Shaping a Minibinder to a Helical Face of GL11981

A tyrosine stands out on one helical face of GL11981, a protein from the obscura group, beside a strip of aliphatic side chains bordered by charged ones. An 83-residue minibinder was varied against this face. All structures and binding outcomes described here were computed, not measured.

Target sequence, possibly a single domain: MERKPFLFKQYELGMETLFTFEDERMDKKSHPINGEAAYRDAAGNTHPVIRQFILRGGIVNYLGKVLLQRWTDWHNQTMQEDAVNLGEEEEYQKNRTAAKENLHKVVLELHTKLAEAHRHLKREMNDLFTYVMDKHELWNCKEYFKVKTVLELANKNLIKFAPPKLGD

Starting binder: MEKTLKDLSPEEKAKFLKKNKKLIKKVAGEENADVVIDLLGGPFNNVPGKIKPPSSKELKKLLKLAEKVWDALEKKLKKEQKK

Here is the predicted structure of the unmutated complex.
């Protein structure tokens, strides 16, 4: 049985609370929005925290695309290995054994790359979530809403493209 | 009143990044320019040339370079909006 890190459990709980709580605040007129001035630094530049939302949101999206690619590569190679194992023919048994060993080594290598991509996305998603939760004064800006969507997608990708445990 | 980099429309931003590609290369280095342009343009667009996944150390360096490029580009944008 695998154990999830404590931060991951709190992130999942905080993510659900964030969606519910933020949606209610966006529907209710109890939170006045002081426009674009609140989203700039003293020199009139983009607020540094909003810049972080944009840049780190982009990185989380990119890592999600990497995860998808690693999962696709692993999945396709695993399907090829399954087809070879199911379609064994006696007249190719000697060559097929060496090919099966090489094919399995590739599947294991792709599984390792998948697991690394999964861990990397999870770490960056959790770090960005923690950062966003500390910046409640920006929860009504457009960039916060985009980051919320990015984090939701990343969490769904982590669940959908999780590396299966080796050794059945 | 005055637009920041984040206030540009997607089309305006794409033109501005293309126009200032030499500045981006100078600040971020040639090898990082494409990745930084992708980060500045928002969630990854379909830019030619595959991007290798960064390690955690490379990610921190990329974020710092992107911040430096952001600052340089916002200065340039402010100058262009003033006569």
């Amino acid at each position: 049985m695998e154990r999830k890190p404590f931060l991951f459990k709190q992130y999942e709980l905080g993510m659900e609370t964030l969606f519910t709580f933020e949606d209610e605040r966006m529907d209710k007129k109890s939170h006045p929005i002081n426009g674009e001035a609140a989203y700039r630094d003293a020199a009139g530049n983009t607020h540094p925290v909003i810049r972080q939302f944009i840049l780190r949101g982009g990185i989380v999206n990119y890592l999600g695309k990497v995860l998808l690619q690693r999962w696709t590569d692993w999945h396709n190679q695993t399907m090829q290995e399954d087809a070879v194992n199911l379609g064994e023919e006696e007249e190719y048994q000697k060559n097929r054994t060496a090919a099966k060993e090489n094919l399995h080594k590739v599947v294991l290598e792709l599984h390792t790359k998948l697991a690394e991509a999964h861990r990397h996305l999870k770490r960056e998603m959790n770090d960005l979530f923690t950062y966003v939760m500390d910046k409640h004064e920006l929860w009504n800006c457009k960039e916060y809403f985009k980051v919320k969507t990015v984090l939701e997608l990343a969490n769904k990708n982590l669940i959908k493209f999780a590396p299966p445990k080796l050794g059945d | 009143m005055e637009k920041t980099l984040k206030d540009l429309s997607p089309e305006e931003k794409a033109k501005f990044l293309k126009k200032n590609k030499k500045l981006i290369k100078k600040v971020a280095g040639e090898e990082n320019a494409d990745v930084v342009i992708d980060l500045l343009g928002g969630p990854f667009n379909n830019v030619p040339g595959k991007i290798k996944p960064p390690s955690s150390k490379e990610l921190k360096k990329l974020l710092k370079l992107a911040e430096k490029v952001w600052d340089a580009l916002e200065k340039k944008l402010k100058k262009e909006q003033k006569k």

Initially, the binder's third helix laid Leu59, Leu63, Ala66 and Trp70 along target Ile54, Leu55 and Ile59. A binder loop passed over target Tyr62, and the N-terminal segment reached target Arg40, Asn45 and Thr46. Each trial was compared with the parent, the best design up to that point.

The first trial combined Leu39His, Phe44Val and Ala66Val, and ranked far worse. In the parent, Leu39 in the second helix touched target Ile59, Ala66 met target Leu55, and the loop residue Phe44 had no consistent partner. The variant could not be placed reliably. Added polarity or crowding against the aliphatic strip might have been responsible, but no mutation was isolated.

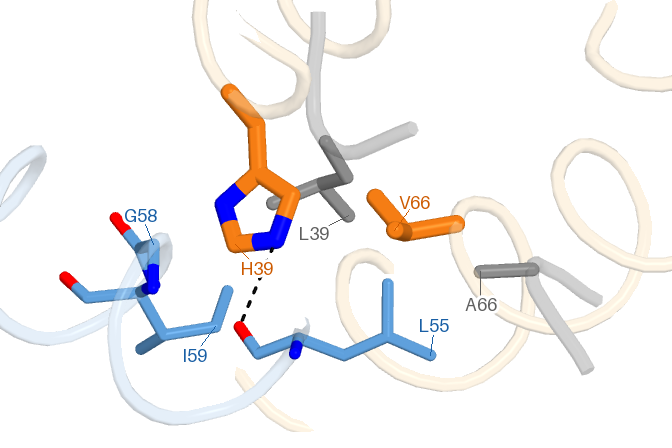
Leu39His and Ala66Val near target Leu55, Gly58 and Ile59, with old side chains gray, new ones orange and target residues blue. Throughout, dashed lines are the polar contacts of just the one model drawn; a bond that most other predictions lack is treated as absent in the text.

Leu59Tyr, in the third helix, weakened the modelled interaction. Leucine had contacted target Ile59 and Glu124; tyrosine kept Ile59 but exchanged Glu124 for target Leu63. Elsewhere, binder Pro43 gained target Val150, while binder Asp7 approached the similarly charged target Glu36. The larger ring may have seated the binder less comfortably.

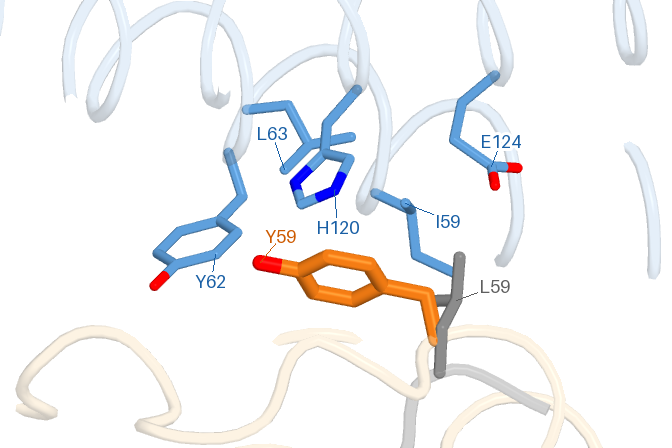
Leu59Tyr among target Ile59, Tyr62, Leu63, His120 and Glu124.

With Thr4Tyr, in the N-terminal segment, the design ranked far worse. Threonine had rested against target Asn45 and Thr46 and hydrogen-bonded to the latter. No dependable binding arrangement emerged with tyrosine, whose ring was perhaps too bulky for a position so close to this target loop.

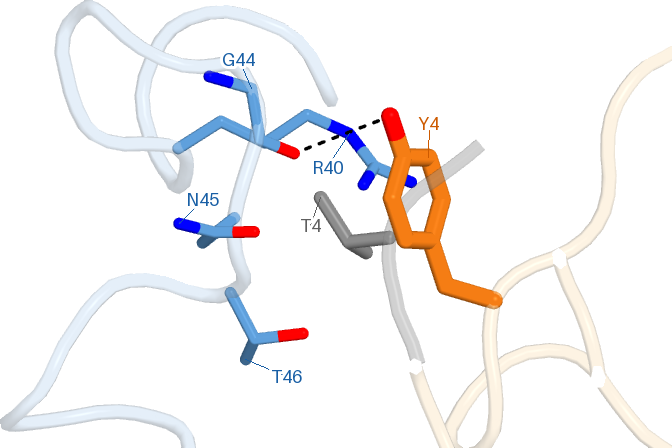
Thr4Tyr beside target Arg40, Gly44, Asn45 and Thr46.

Trp70Gln made the modelled interaction much weaker. From the third helix, the indole had spanned target Thr46, Arg51, Ile54 and Leu55. Glutamine held no lasting contact, and the binder adopted a different pose. A broad ring can cover both aliphatic side chains and the hydrocarbon stem of an arginine, so this tryptophan probably served as an anchor.

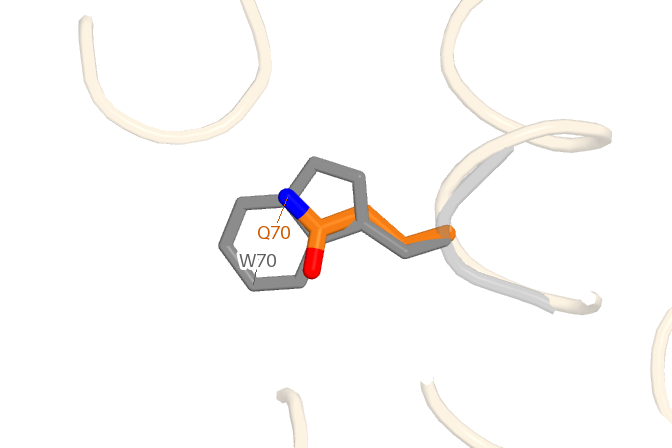
Trp70Gln, with the old binder laid onto the new pose and no target residue near enough to draw.

The next trial introduced Leu39Tyr, Phe44His and Leu63Phe together, and it ranked far below the parent. Leu39 and Leu63 had both contacted target Ile59, with Leu63 also reaching target Leu55 and Arg56; Phe44 had no regular contact to lose. The complex could no longer be predicted with confidence. Rigid rings may have crowded the strip, although the individual effects remained unknown.

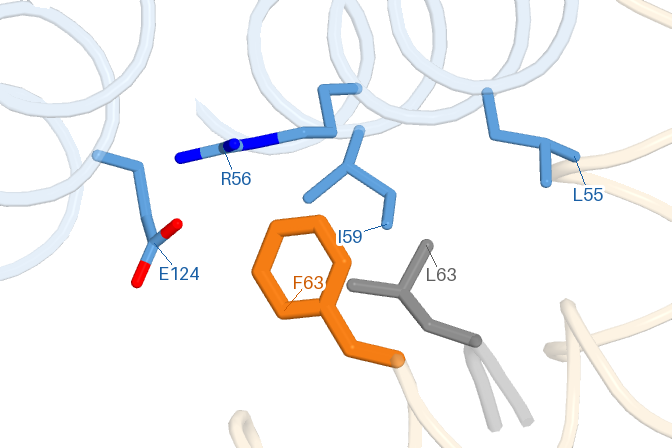
Leu63Phe near target Leu55, Arg56, Ile59 and Glu124.

Phe44Tyr strengthened the modelled interaction and gave a new parent. Neither ring made a persistent target contact from this loop position, so the benefit had no direct explanation. Nearby, binder Asp38 gained a salt bridge and binder Asn45 a backbone hydrogen bond, both with target Lys65, although binder Asp7 approached target Glu36. The added hydroxyl may have altered how the loop settled.

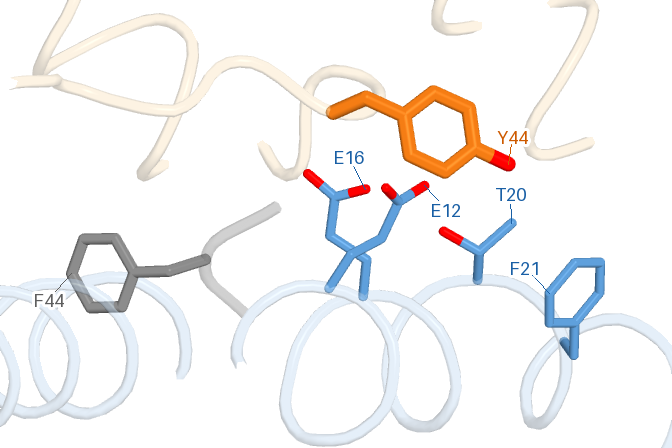
Phe44Tyr, with the old binder laid onto the new pose, and target Glu12, Glu16, Thr20 and Phe21.

Val35Ile with Asn45Ala left the ranking essentially unchanged, and the parent was kept. In the second helix, isoleucine touched target Tyr62 just as valine had. Alanine in the loop lost the backbone hydrogen bond to target Lys65, and binder Leu63 parted from target Arg56. Either these contacts mattered little or the extra hydrocarbon offset their loss.

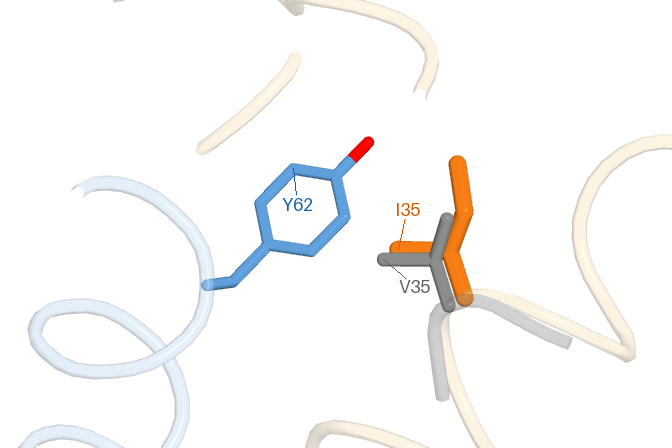
Val35Ile beside target Tyr62.

The combination of Lys6Arg, Asp38Glu and Leu39Arg ranked much worse. N-terminal Lys6 had touched target Thr46 and Ile50 and paired with target Glu143, Asp38 had paired with target Lys65, and Leu39 had lain against target Gly58 and Ile59. The variant's placement was too uncertain to interpret. The first two mutations conserved charge, making arginine on a nonpolar surface a plausible but unproven cause.

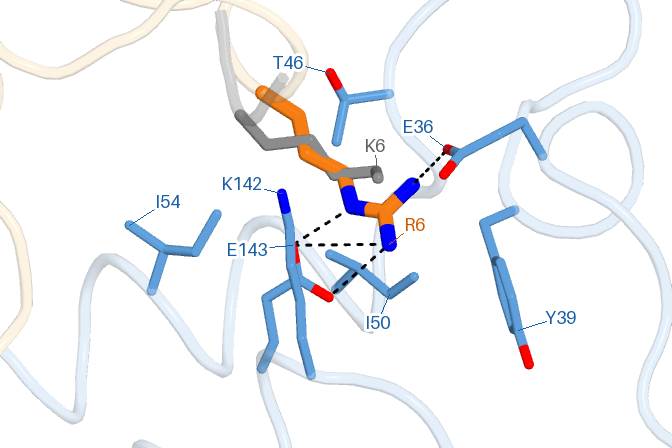
Lys6Arg near target Glu36, Tyr39, Thr46, Ile50, Ile54, Lys142 and Glu143.

Leu39Phe and Leu40Tyr, neighbours in the second helix, together made the modelled interaction far weaker. Leu39 had covered target Gly58 and Ile59, whereas Leu40 only grazed target Leu55. With both rings present, no trustworthy complex was obtained. Glycine lets a partner helix approach closely, and that approach may have left too little room for aromatics.

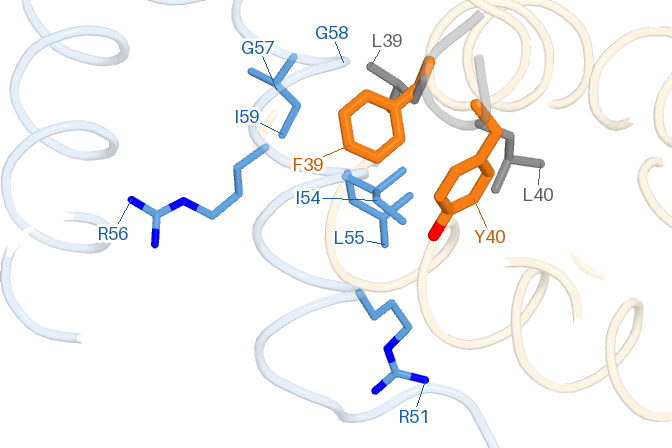
Leu39Phe and Leu40Tyr, laid onto the earlier design's pose, with target Arg51, Ile54, Leu55, Arg56, Gly57, Gly58 and Ile59.

A variant carrying Met1Asp, Thr4Trp and Ser55Lys fell far behind the parent. Met1 had contacted target Glu36 and Arg40, Thr4 had engaged target Asn45 and Thr46, and Ser55, just before the third helix, had brushed target His120. The binder found no reliable position. Crowding by tryptophan would agree with the Thr4Tyr result, though aspartate near target Glu36 could also have contributed.

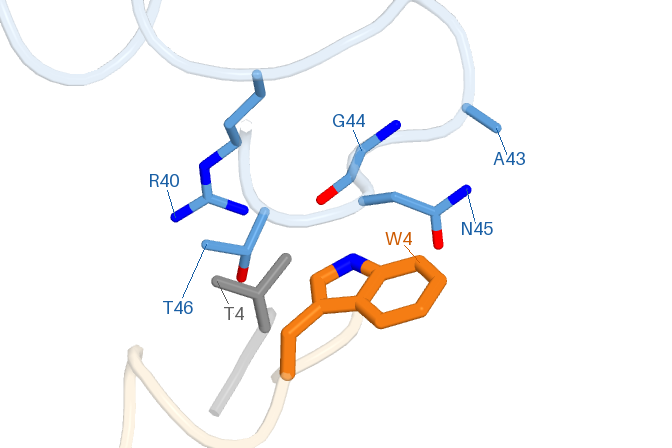
Thr4Trp beside target Arg40, Ala43, Gly44, Asn45 and Thr46.

Glu74His, late in the third helix, ranked far worse. Glutamate had hydrogen-bonded to both the backbone and the side chain of target Thr46, whereas histidine merely touched target Asn45. The pose shifted, separating binder Thr4 from target Asn45, binder Asn45 from target Lys65, and binder Leu63 from target Ile59. The carboxylate apparently held the helix in register in a way that imidazole could not.

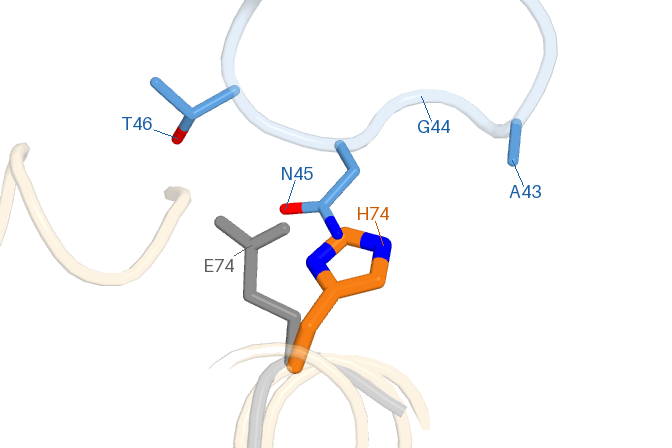
Glu74His near target Ala43, Gly44, Asn45 and Thr46.

With Asp38Asn, Leu39Ile and Ser56Arg, the modelled interaction grew stronger, and the variant became the parent. Asn38 replaced the salt bridge to target Lys65 with a hydrogen bond and also touched target Tyr62. Ile39 kept target Gly58 and Ile59 and added Leu55. At the start of the third helix, Arg56 lay against target Arg123, despite their like charges, where serine had made a hydrogen bond. Binder Glu67 also gained target Leu55, while binder Lys6 packed less closely with target Glu143. Fuller coverage of the strip offered one explanation, but the credit could not be divided.

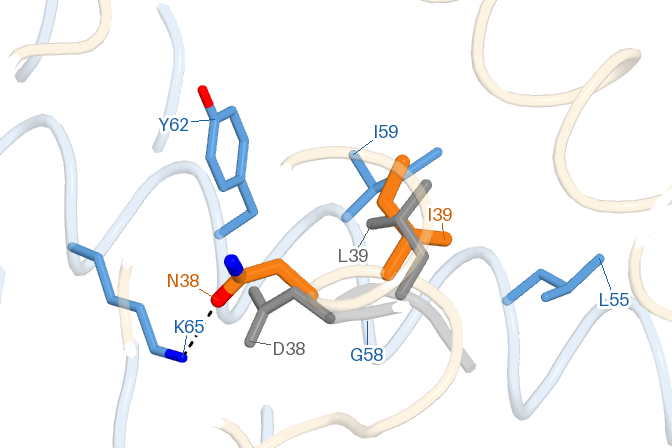
Leu39Ile and Asp38Asn with target Leu55, Gly58, Ile59, Tyr62 and Lys65.

Leu40Ala with Pro53Asp ranked better, and both were carried forward. Alanine, like leucine, made only glancing contact with the strip. In the loop, proline had touched target Val66 and Arg70; aspartate kept Val66 and hydrogen-bonded to target His120 and the backbone of Ala117. Binder Ile51 also gained target Gln69 and Arg70. These additions may have outweighed the like charges now facing each other, binder Asp53 with target Glu116 and binder Lys6 with target Lys142, though neither mutation was tested alone.

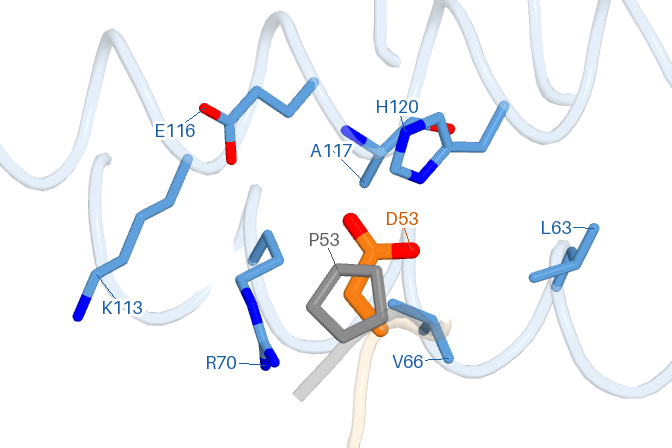
Pro53Asp among target Leu63, Val66, Arg70, Lys113, Glu116, Ala117 and His120.

Arg56Lys made no appreciable difference to the modelled interaction, so arginine stayed. In this parent, Arg56 formed a salt bridge with target Asp127 while lying against the positive target Arg123. Lysine still touched Arg123 but lost both the bridge and the close approach of like charges, and the apposition of binder Lys6 and target Lys142 also disappeared. Attraction and repulsion may have been lost in similar measure.

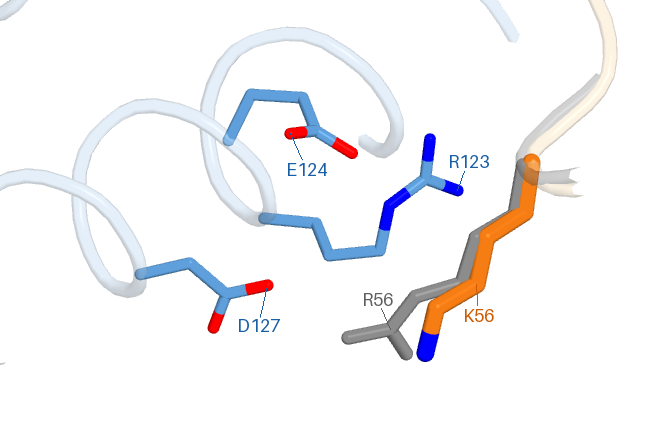
Arg56Lys near target Arg123, Glu124 and Asp127.

Thr4Leu together with Tyr44Asp ranked better and was retained. Leucine gave up the hydrogen bond to target Thr46 but fitted against target Arg40, Asn45 and Thr46, suggesting that the earlier trouble at this position came from bulky rings more than from a lost bond. Asp44 formed a salt bridge with target Lys146, where tyrosine had lacked a partner. Binder Asp7 switched from target Arg40 to Lys142, and binder Pro43 gained target Ile54 and Gly57, while binder Lys6 left target Thr46 and Ile39 left target Gly58. Either mutation could have supplied the improvement.

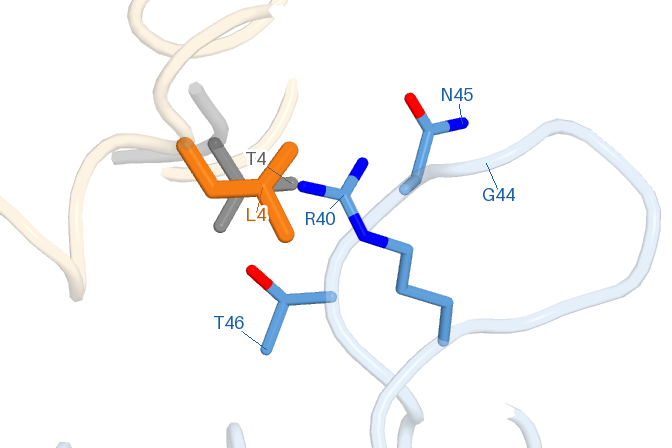
Thr4Leu beside target Arg40, Gly44, Asn45 and Thr46.

This variant was the best overall, ranking far better than the start with a confidently predicted interface. It carried Thr4Leu, Asp38Asn, Leu39Ile, Leu40Ala, Phe44Asp, Pro53Asp and Ser56Arg.

Final binder: MEKLLKDLSPEEKAKFLKKNKKLIKKVAGEENADVVINIAGGPDNNVPGKIKDPSRKELKKLLKLAEKVWDALEKKLKKEQKK

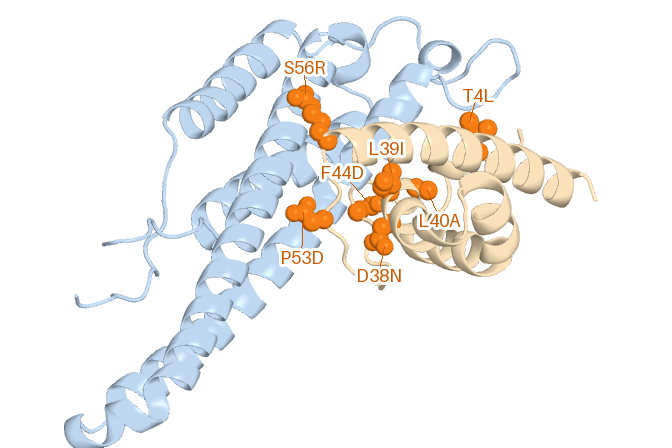
The final complex, with the target pale blue, the binder pale orange and side chains that differ from the start as orange spheres.

The predictions favored a binder that covered target Ile54, Leu55 and Ile59 with tryptophan at position 70 and aliphatic side chains at 39, 59, 63 and 66, and met target Tyr62 with valine or isoleucine at 35. Glutamate at 74, bonded to target Thr46, appeared especially important. Around the rim, the preferred designs had leucine at 4, asparagine at 38 for target Lys65, and aspartates at 44 and 53 for target Lys146 and His120, although each arrived with other mutations. Position 56 accepted arginine or lysine. The predictions argued against replacing Trp70 with a smaller polar residue, exchanging Glu74 for histidine, or placing large rings at 4 or 59. Less certainly, they also disfavored aromatic or basic side chains at 39.